Q: What surface of the target does the binder cover?

A: The target is an addiction module toxin of the HicA family. The binder, a helical miniprotein of 76 residues, lies across its beta strands and an adjoining helix, where nonpolar patches sit among arginines and histidines. All structures and outcomes here are computed predictions, not experimental measurements.

Q: These are the starting sequences.

Target: MGRLAGFSYKEIIKILKSFGFVFHRQAAGRHEIWFNPDTNRYTTIPNHSGDMPEGTLRAILRQAGISPDEFLERS

Binder: DFDYYFENLSEEAVEEFFKAFKNTPYSEIGKIYKKKIKKALKKDDKELVSELFSDLLAEVNNEEIFEAFLDVADKQ

Folding the sequences together gives this model.
């Protein structure tokens, strides 16, 4: 069972904002680039309906510099 | 999404993506990862390809590199 399963785009951006991420710009496809000015890190997020695939969320967090534990603590 | 894109880039898309590393501070790490990714693609080792791209994007973590990756992925 995946610990990062069942999160929507809306839930993910709410949590990323709590870490200091802000929307930066629209990118190719339905992907958005988000930026954290406190850490100088970027991450990319697809904006689509439904649950985010676990692998995609794991990549979003790895790029954001957020551990799964940190993410789940604020979910 | 990322898992799908990471696993399914063509060798042509990989060549195009790594052009974004030229004339950047990331040129040497780009050469290393390009070689590893192309080798993994030849073996059809989709999990390794995905892991290598994810590690590279996290380690470099650069807006223009992310944009280049998304551009090549979207065009396929």
């Amino acid at each position: 069972m995946g610990r990062l399963a069942g999160f929507s785009y809306k839930e993910i951006i709410k949590i990323l904002k709590s870490f200091g991420f802000v929307f930066h710009r629209q990118a190719a496809g339905r992907h958005e680039i988000w930026f954290n000015p406190d850490t100088n890190r970027y991450t990319t997020i697809p904006n689509h309906s439904g649950d985010m695939p676990e692998g995609t969320l794991r990549a979003i967090l790895r790029q954001a510099g957020i551990s799964p534990d940190e993410f789940l603590e604020r979910s | 999404d990322f898992d799908y894109y990471f696993e399914n880039l063509s060798e042509e898309a990989v060549e195009e993506f790594f052009k974004a590393f030229k004339n950047t501070p990331y040129s040497e790490i780009g050469k290393i990862y390009k070689k590893k990714i192309k080798k993994a693609l030849k073996k059809d080792d989709k999990e390794l390809v995905s892991e290598l791209f994810s590690d590279l994007l996290a380690e470099v973590n650069n807006e223009e590199i992310f944009e280049a990756f998304l551009d090549v992925a979207d065009k396929q």

Each mutant is compared with the reference, the best binder so far. What does L57Y do in binder helix 4?

A: It is predicted to be damaging. L57 only grazes the target's Q63, and with tyrosine the binder has no reliable placement. The larger ring may be hard to fit beside the interface, though such a light contact explains little.

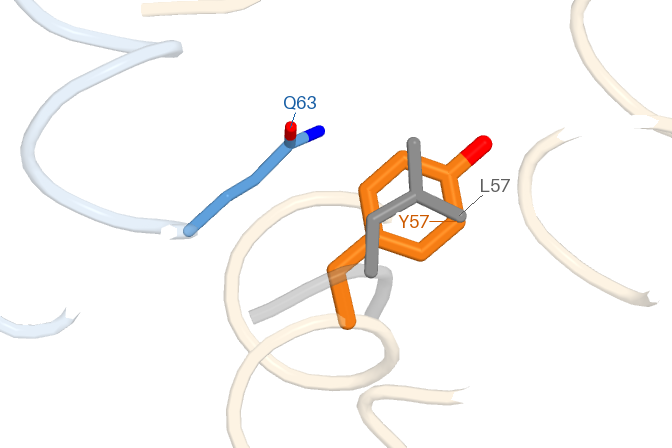
L57Y near target Q63, with the old side chain gray, the new one orange and target residues blue. The close-ups each come from a single predicted structure, whose polar contacts are dashed; only those that persist from model to model count as bonds in the text.

Q: And S54W, in the same helix?

A: This is also predicted to be damaging. The small serine just brushes A59 and R62 on the target's helix, and the mutant's position is uncertain. There may be too little room between the helices for tryptophan.

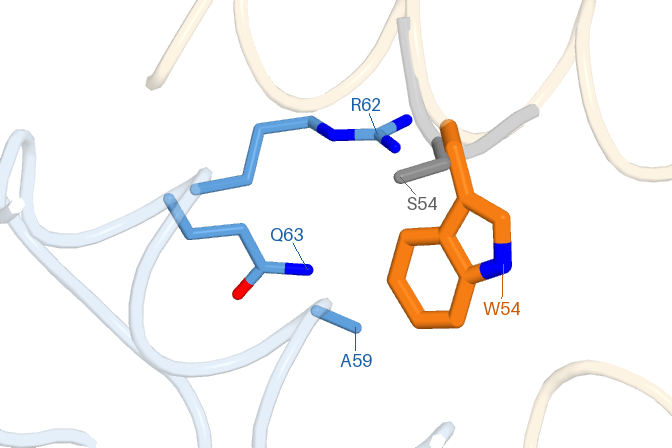
S54W beside target A59, R62 and Q63.

Q: What about N61L/D74R, in the loop before binder helix 5 and in that helix itself?

A: The pair is predicted to be strongly damaging. In the reference, N61 rests against target R41 and hydrogen bonds to the backbone of target Y42 and Q63, while D74 touches target A28. No dependable complex emerges for the mutant. A leucine side chain cannot make those bonds, and arginine adds bulk and reverses the charge, so either could be responsible.

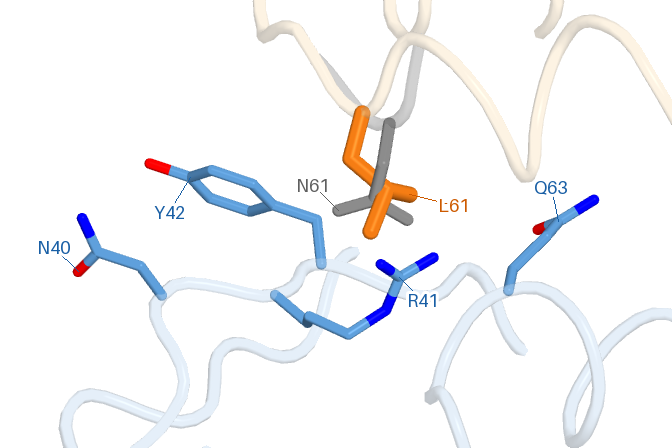
N61L, with the mutant laid onto the reference pose, near target N40, R41, Y42 and Q63.

Q: How does D3K fare, in binder helix 1?

A: It is predicted to be tolerated, with no real change, so the reference stays. D3 lightly touches target G55 and T56, and lysine finds no lasting partner. The charge reversal probably matters little because this side chain contributes little here.

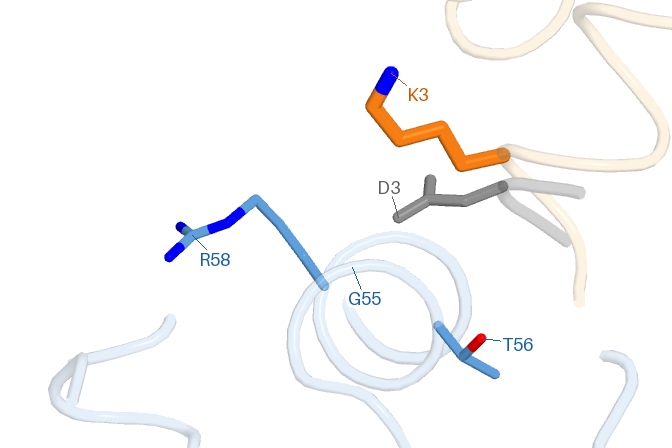
D3K near target G55, T56 and R58.

Q: What happens with L57Y/D74T?

A: The prediction is strongly damaging. The binder, which touched target Q63 faintly through L57 and target A28 through D74, can no longer be placed reliably. Since L57Y alone costs less, D74T seems to add harm, perhaps because a beta-branched threonine suits the helix poorly.

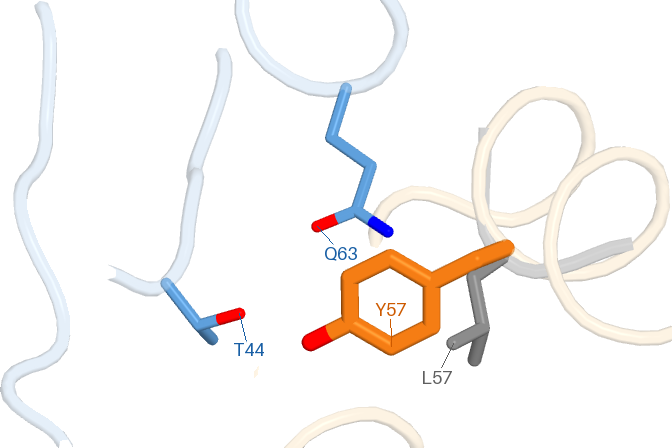
L57Y, with the mutant superimposed on the reference pose, beside target T44 and Q63.

Q: And N61H/L70Y, in the loop and helix 5?

A: Together they are predicted to be severely damaging. The reference has N61 bonded to the target's backbone and L70 against target H31 and T44, while the mutant's contacts are uncertain. Histidine may miss asparagine's bonding geometry, or tyrosine may bury its hydroxyl without a partner. The two effects cannot be separated.

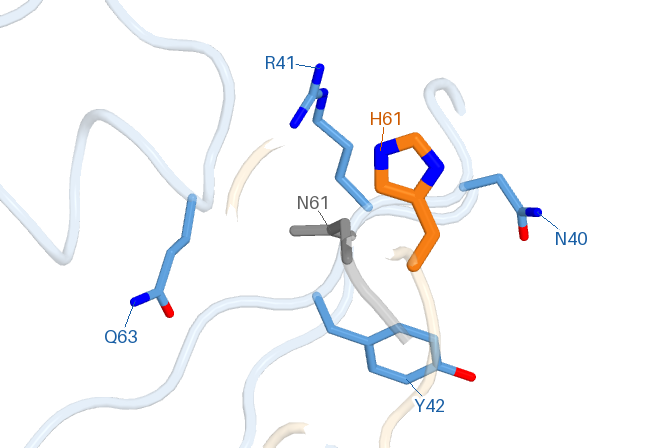
N61H among target N40, R41, Y42 and Q63.

Q: What does E51D/L57I do in helix 4?

A: It is predicted to be highly damaging. E51 has no consistent target partner and L57 hardly reaches target Q63, yet the mutant lacks a clear binding arrangement. The contacts do not explain this. Both new residues favor helices less than those they replace, which might unsettle helix 4.

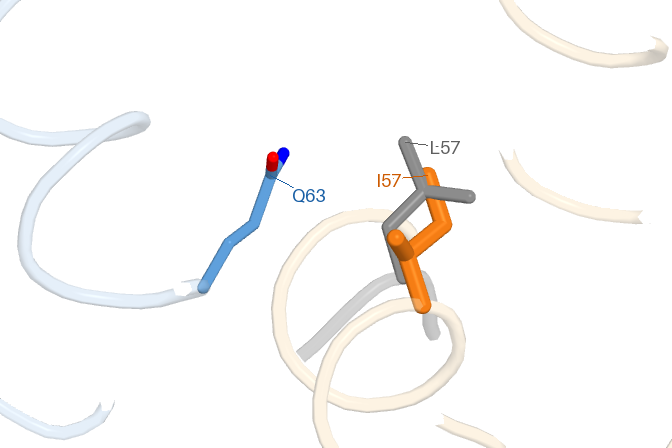
L57I next to target Q63.

Q: What about E67P, within helix 5?

A: Proline here is predicted to be strongly damaging. E67 forms a salt bridge with target R25, and the mutant has no trustworthy placement. Proline removes the charge and lacks the backbone amide hydrogen needed inside a helix, so it may also distort this stretch of the interface.

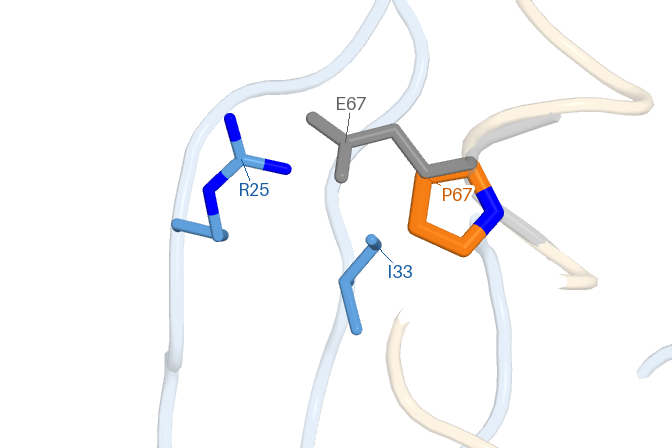
E67P, with the mutant laid onto the reference pose, near target R25 and I33.

Q: And E63P, at the start of that helix?

A: This mutation is predicted to be strongly advantageous, and the mutant becomes the reference. Binder E63 lay against target H24 and Y42 and hydrogen bonded to both. P63 instead nestles against target I33 and Y42. Binder E64 gains a salt bridge to target R25 and binder E67 reaches target I33, although binder F2 stops packing against target T56.

The nonpolar ring plausibly suits the patch formed by I33 and Y42 better than a carboxylate does. A helix's first turn also accommodates proline well, because it needs no amide hydrogen there and can benefit from the rigidity.

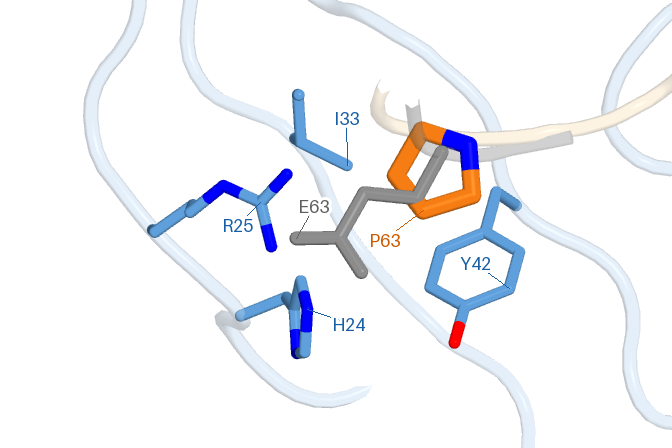
E63P with target H24, R25, I33 and Y42.

Q: On that reference, what does N61F/F66I do?

A: It is predicted to be severely damaging. N61 bonds to the target's backbone, and F66, in helix 5, lies over target Y42, T43, T44 and Q63. The mutant settles into no clear position. It gives up both a hydrogen-bonding amide and a broad packing surface at the center of the interface, and either loss could matter.

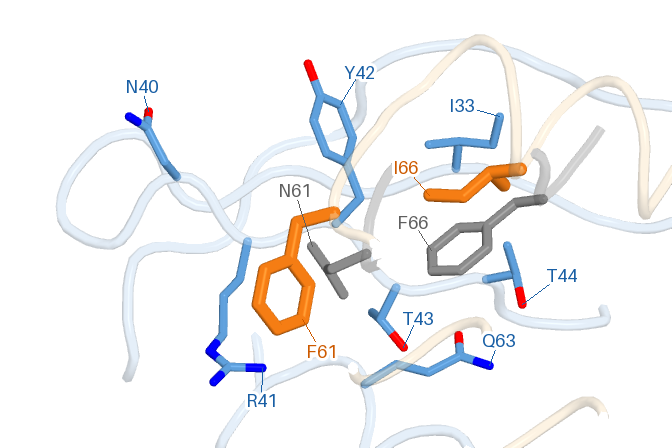
N61F/F66I among target I33, R41, Y42, T43, T44 and Q63.

Q: How about P63M/L70N?

A: Strongly damaging is the prediction here too. P63 covers target I33 and Y42, and L70 covers target H31 and T44, but their replacements cannot be placed with confidence. Methionine lacks proline's rigidity and asparagine is more polar than leucine, so both patches may suffer.

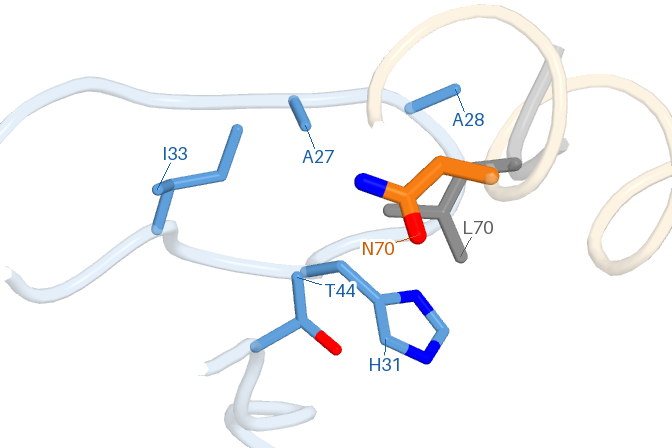
L70N, with the mutant overlaid on the reference pose, near target A27, A28, H31, I33 and T44.

Q: What does E67Q do?

A: It is predicted to be tolerated, about level with the reference, and is not carried forward. E67 packs against target R25 and I33 and forms a salt bridge with the arginine, whereas glutamine hydrogen bonds to it. The charge therefore seems dispensable, at least with binder E64 nearby, which suggests that E67P mainly harmed the backbone.

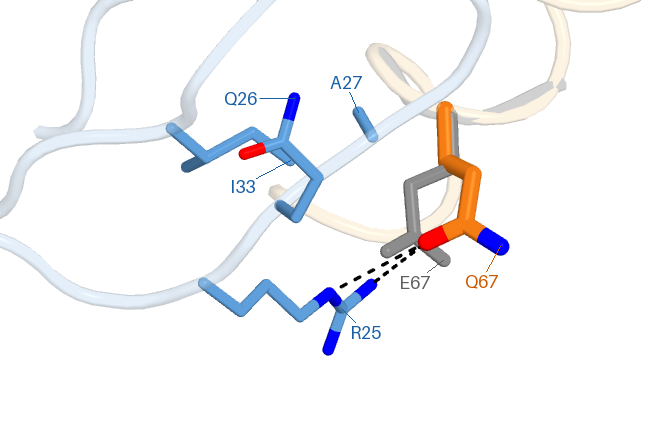
E67Q beside target R25, Q26, A27 and I33.

Q: And F2M, in helix 1?

A: Methionine is predicted to be advantageous, and it joins E63P in the reference. F2 leaned on target T44 and A59. M2 packs against target T56 and hydrogen bonds to it through its own backbone. A flexible nonpolar chain may let this end of the binder settle more comfortably against the target's helix than a rigid ring does.

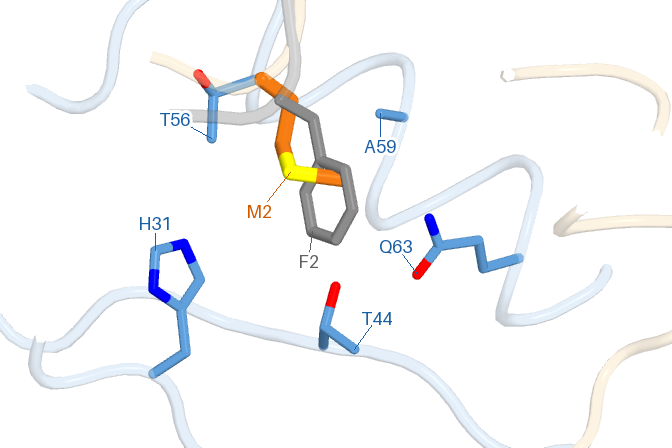
F2M among target H31, T44, T56, A59 and Q63.

Q: What happens with E67Q/L70Q?

A: The combination is predicted to be strongly damaging. Q67 again trades the salt bridge with target R25 for a hydrogen bond. Q70 keeps leucine's contacts with target H31 and T44 and adds a hydrogen bond to H31. Binder D1 gains bonds to target T56, but binder F66 loses target T44.

Because E67Q alone was tolerated on the previous reference, L70Q is the likelier cause. The new hydrogen bonds apparently do not repay the cost of partly burying a polar amide.

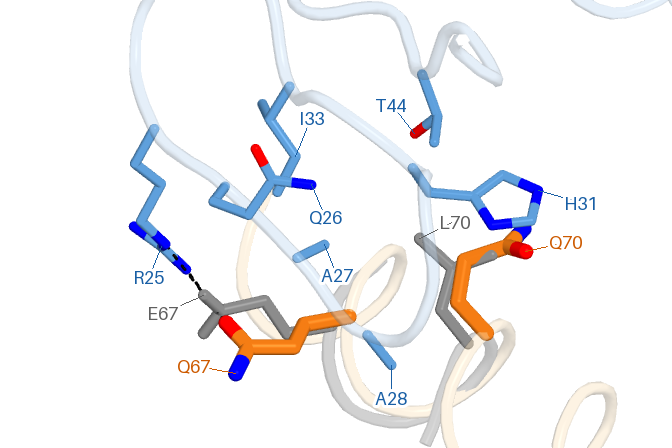
E67Q/L70Q near target R25, A27, H31, I33 and T44.

Q: And E64D/L70F, both in helix 5?

A: This pair is predicted to be advantageous, and both mutations enter the reference. D64 preserves the salt bridge to target R25. F70 retains target H31 and T44 and extends to A27. Binder M2 picks up target H31 and P46, and the backbone of P63 bonds to target R25, while F66 loses target T43. The ring may cover this patch more fully, and the shorter acid may hold R25 closer, but neither mutation can be credited alone.

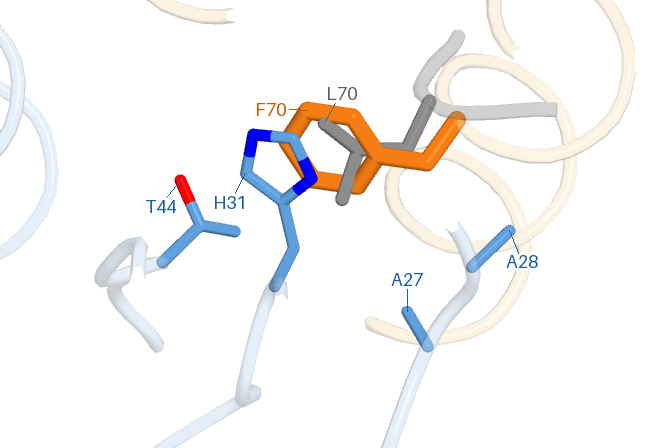
L70F with target A27, A28, H31 and T44.

Q: What about S54Q/D55E, in helix 4?

A: The prediction is advantageous, making this mutant the reference. Q54 skims target A59 as well as the R62 that serine brushed. E55 only grazes R62, giving up the salt bridge made by D55. Farther away, binder D1 gains a hydrogen bond to target H48 and packing against P53 and T56, while M2 loses target H31 and P46 and F70 loses target A27.

The local contacts do not account for the gain. Both new residues favor helices more than the old ones, and the binder may shift a little on the target.

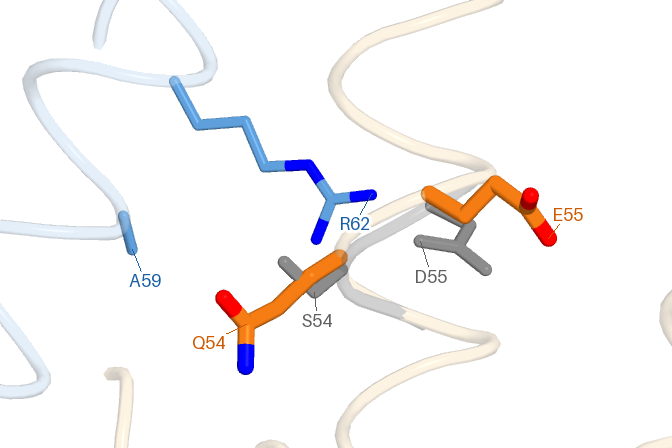
S54Q/D55E facing target A59 and R62.

Q: How does F66M fare, in helix 5?

A: It is predicted to be tolerated, with essentially no change, so the reference keeps F66. Methionine touches the same target residues, Y42, T44 and Q63, although binder M2 loses contact with target I60. Nonpolar bulk seems to matter more here than an aromatic ring.

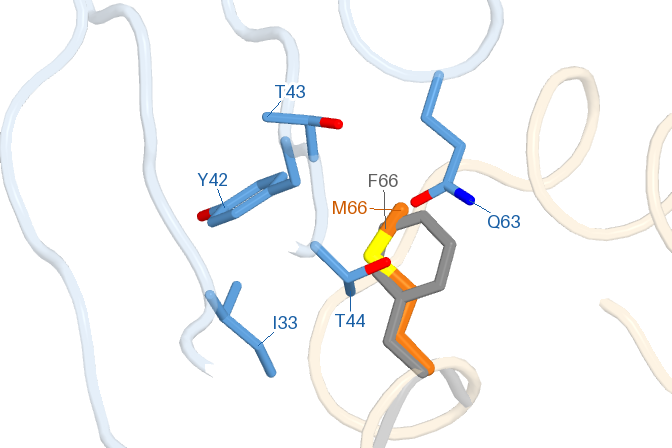
F66M among target I33, Y42, T43, T44 and Q63.

Q: Which design comes out best overall?

A: The one carrying F2M/S54Q/D55E/E63P/E64D/L70F. Together these mutations are predicted to be strongly advantageous over the start, and the interface is modelled with confidence.

Its sequence is: DMDYYFENLSEEAVEEFFKAFKNTPYSEIGKIYKKKIKKALKKDDKELVSELFQELLAEVNNPDIFEAFFDVADKQ

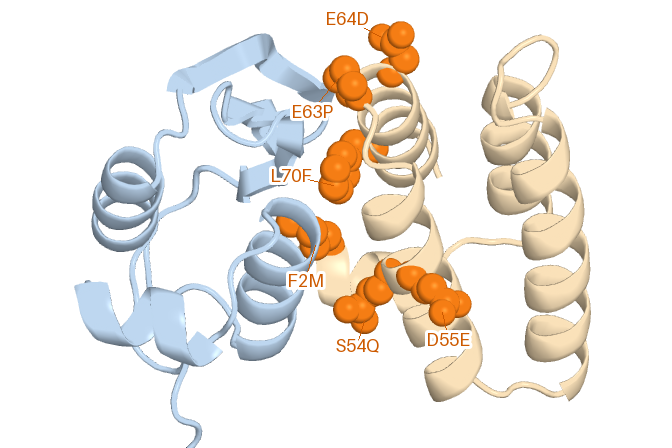
The whole final complex, with the target pale blue, the binder pale orange and side chains that differ from the start as orange spheres.

Q: What does this target want from a binder?

A: The predictions favor a nonpolar face on helix 5, laid across the target's strands. That means proline at binder position 63 against target I33 and Y42, phenylalanine or methionine at 66 over target Y42, T44 and Q63, and a hydrophobic residue such as phenylalanine at 70 against target H31 and T44. At binder position 2 they favor methionine, which in the final design sits among target T44, T56, A59 and I60.

Polar contacts surround this core. Binder N61 bonds to the target's backbone, and the backbone of binder A58 bonds to target R41. Binder D64 and E67 pair with target R25, though glutamine also serves at 67, and binder E51 ends up paired with target R62.

The predictions argue against proline in the interior of helix 5, tryptophan at binder position 54, tyrosine at 57 and probably polar side chains at 70. They also favor keeping binder N61 and D74, with the caution that these were only ever changed alongside another mutation.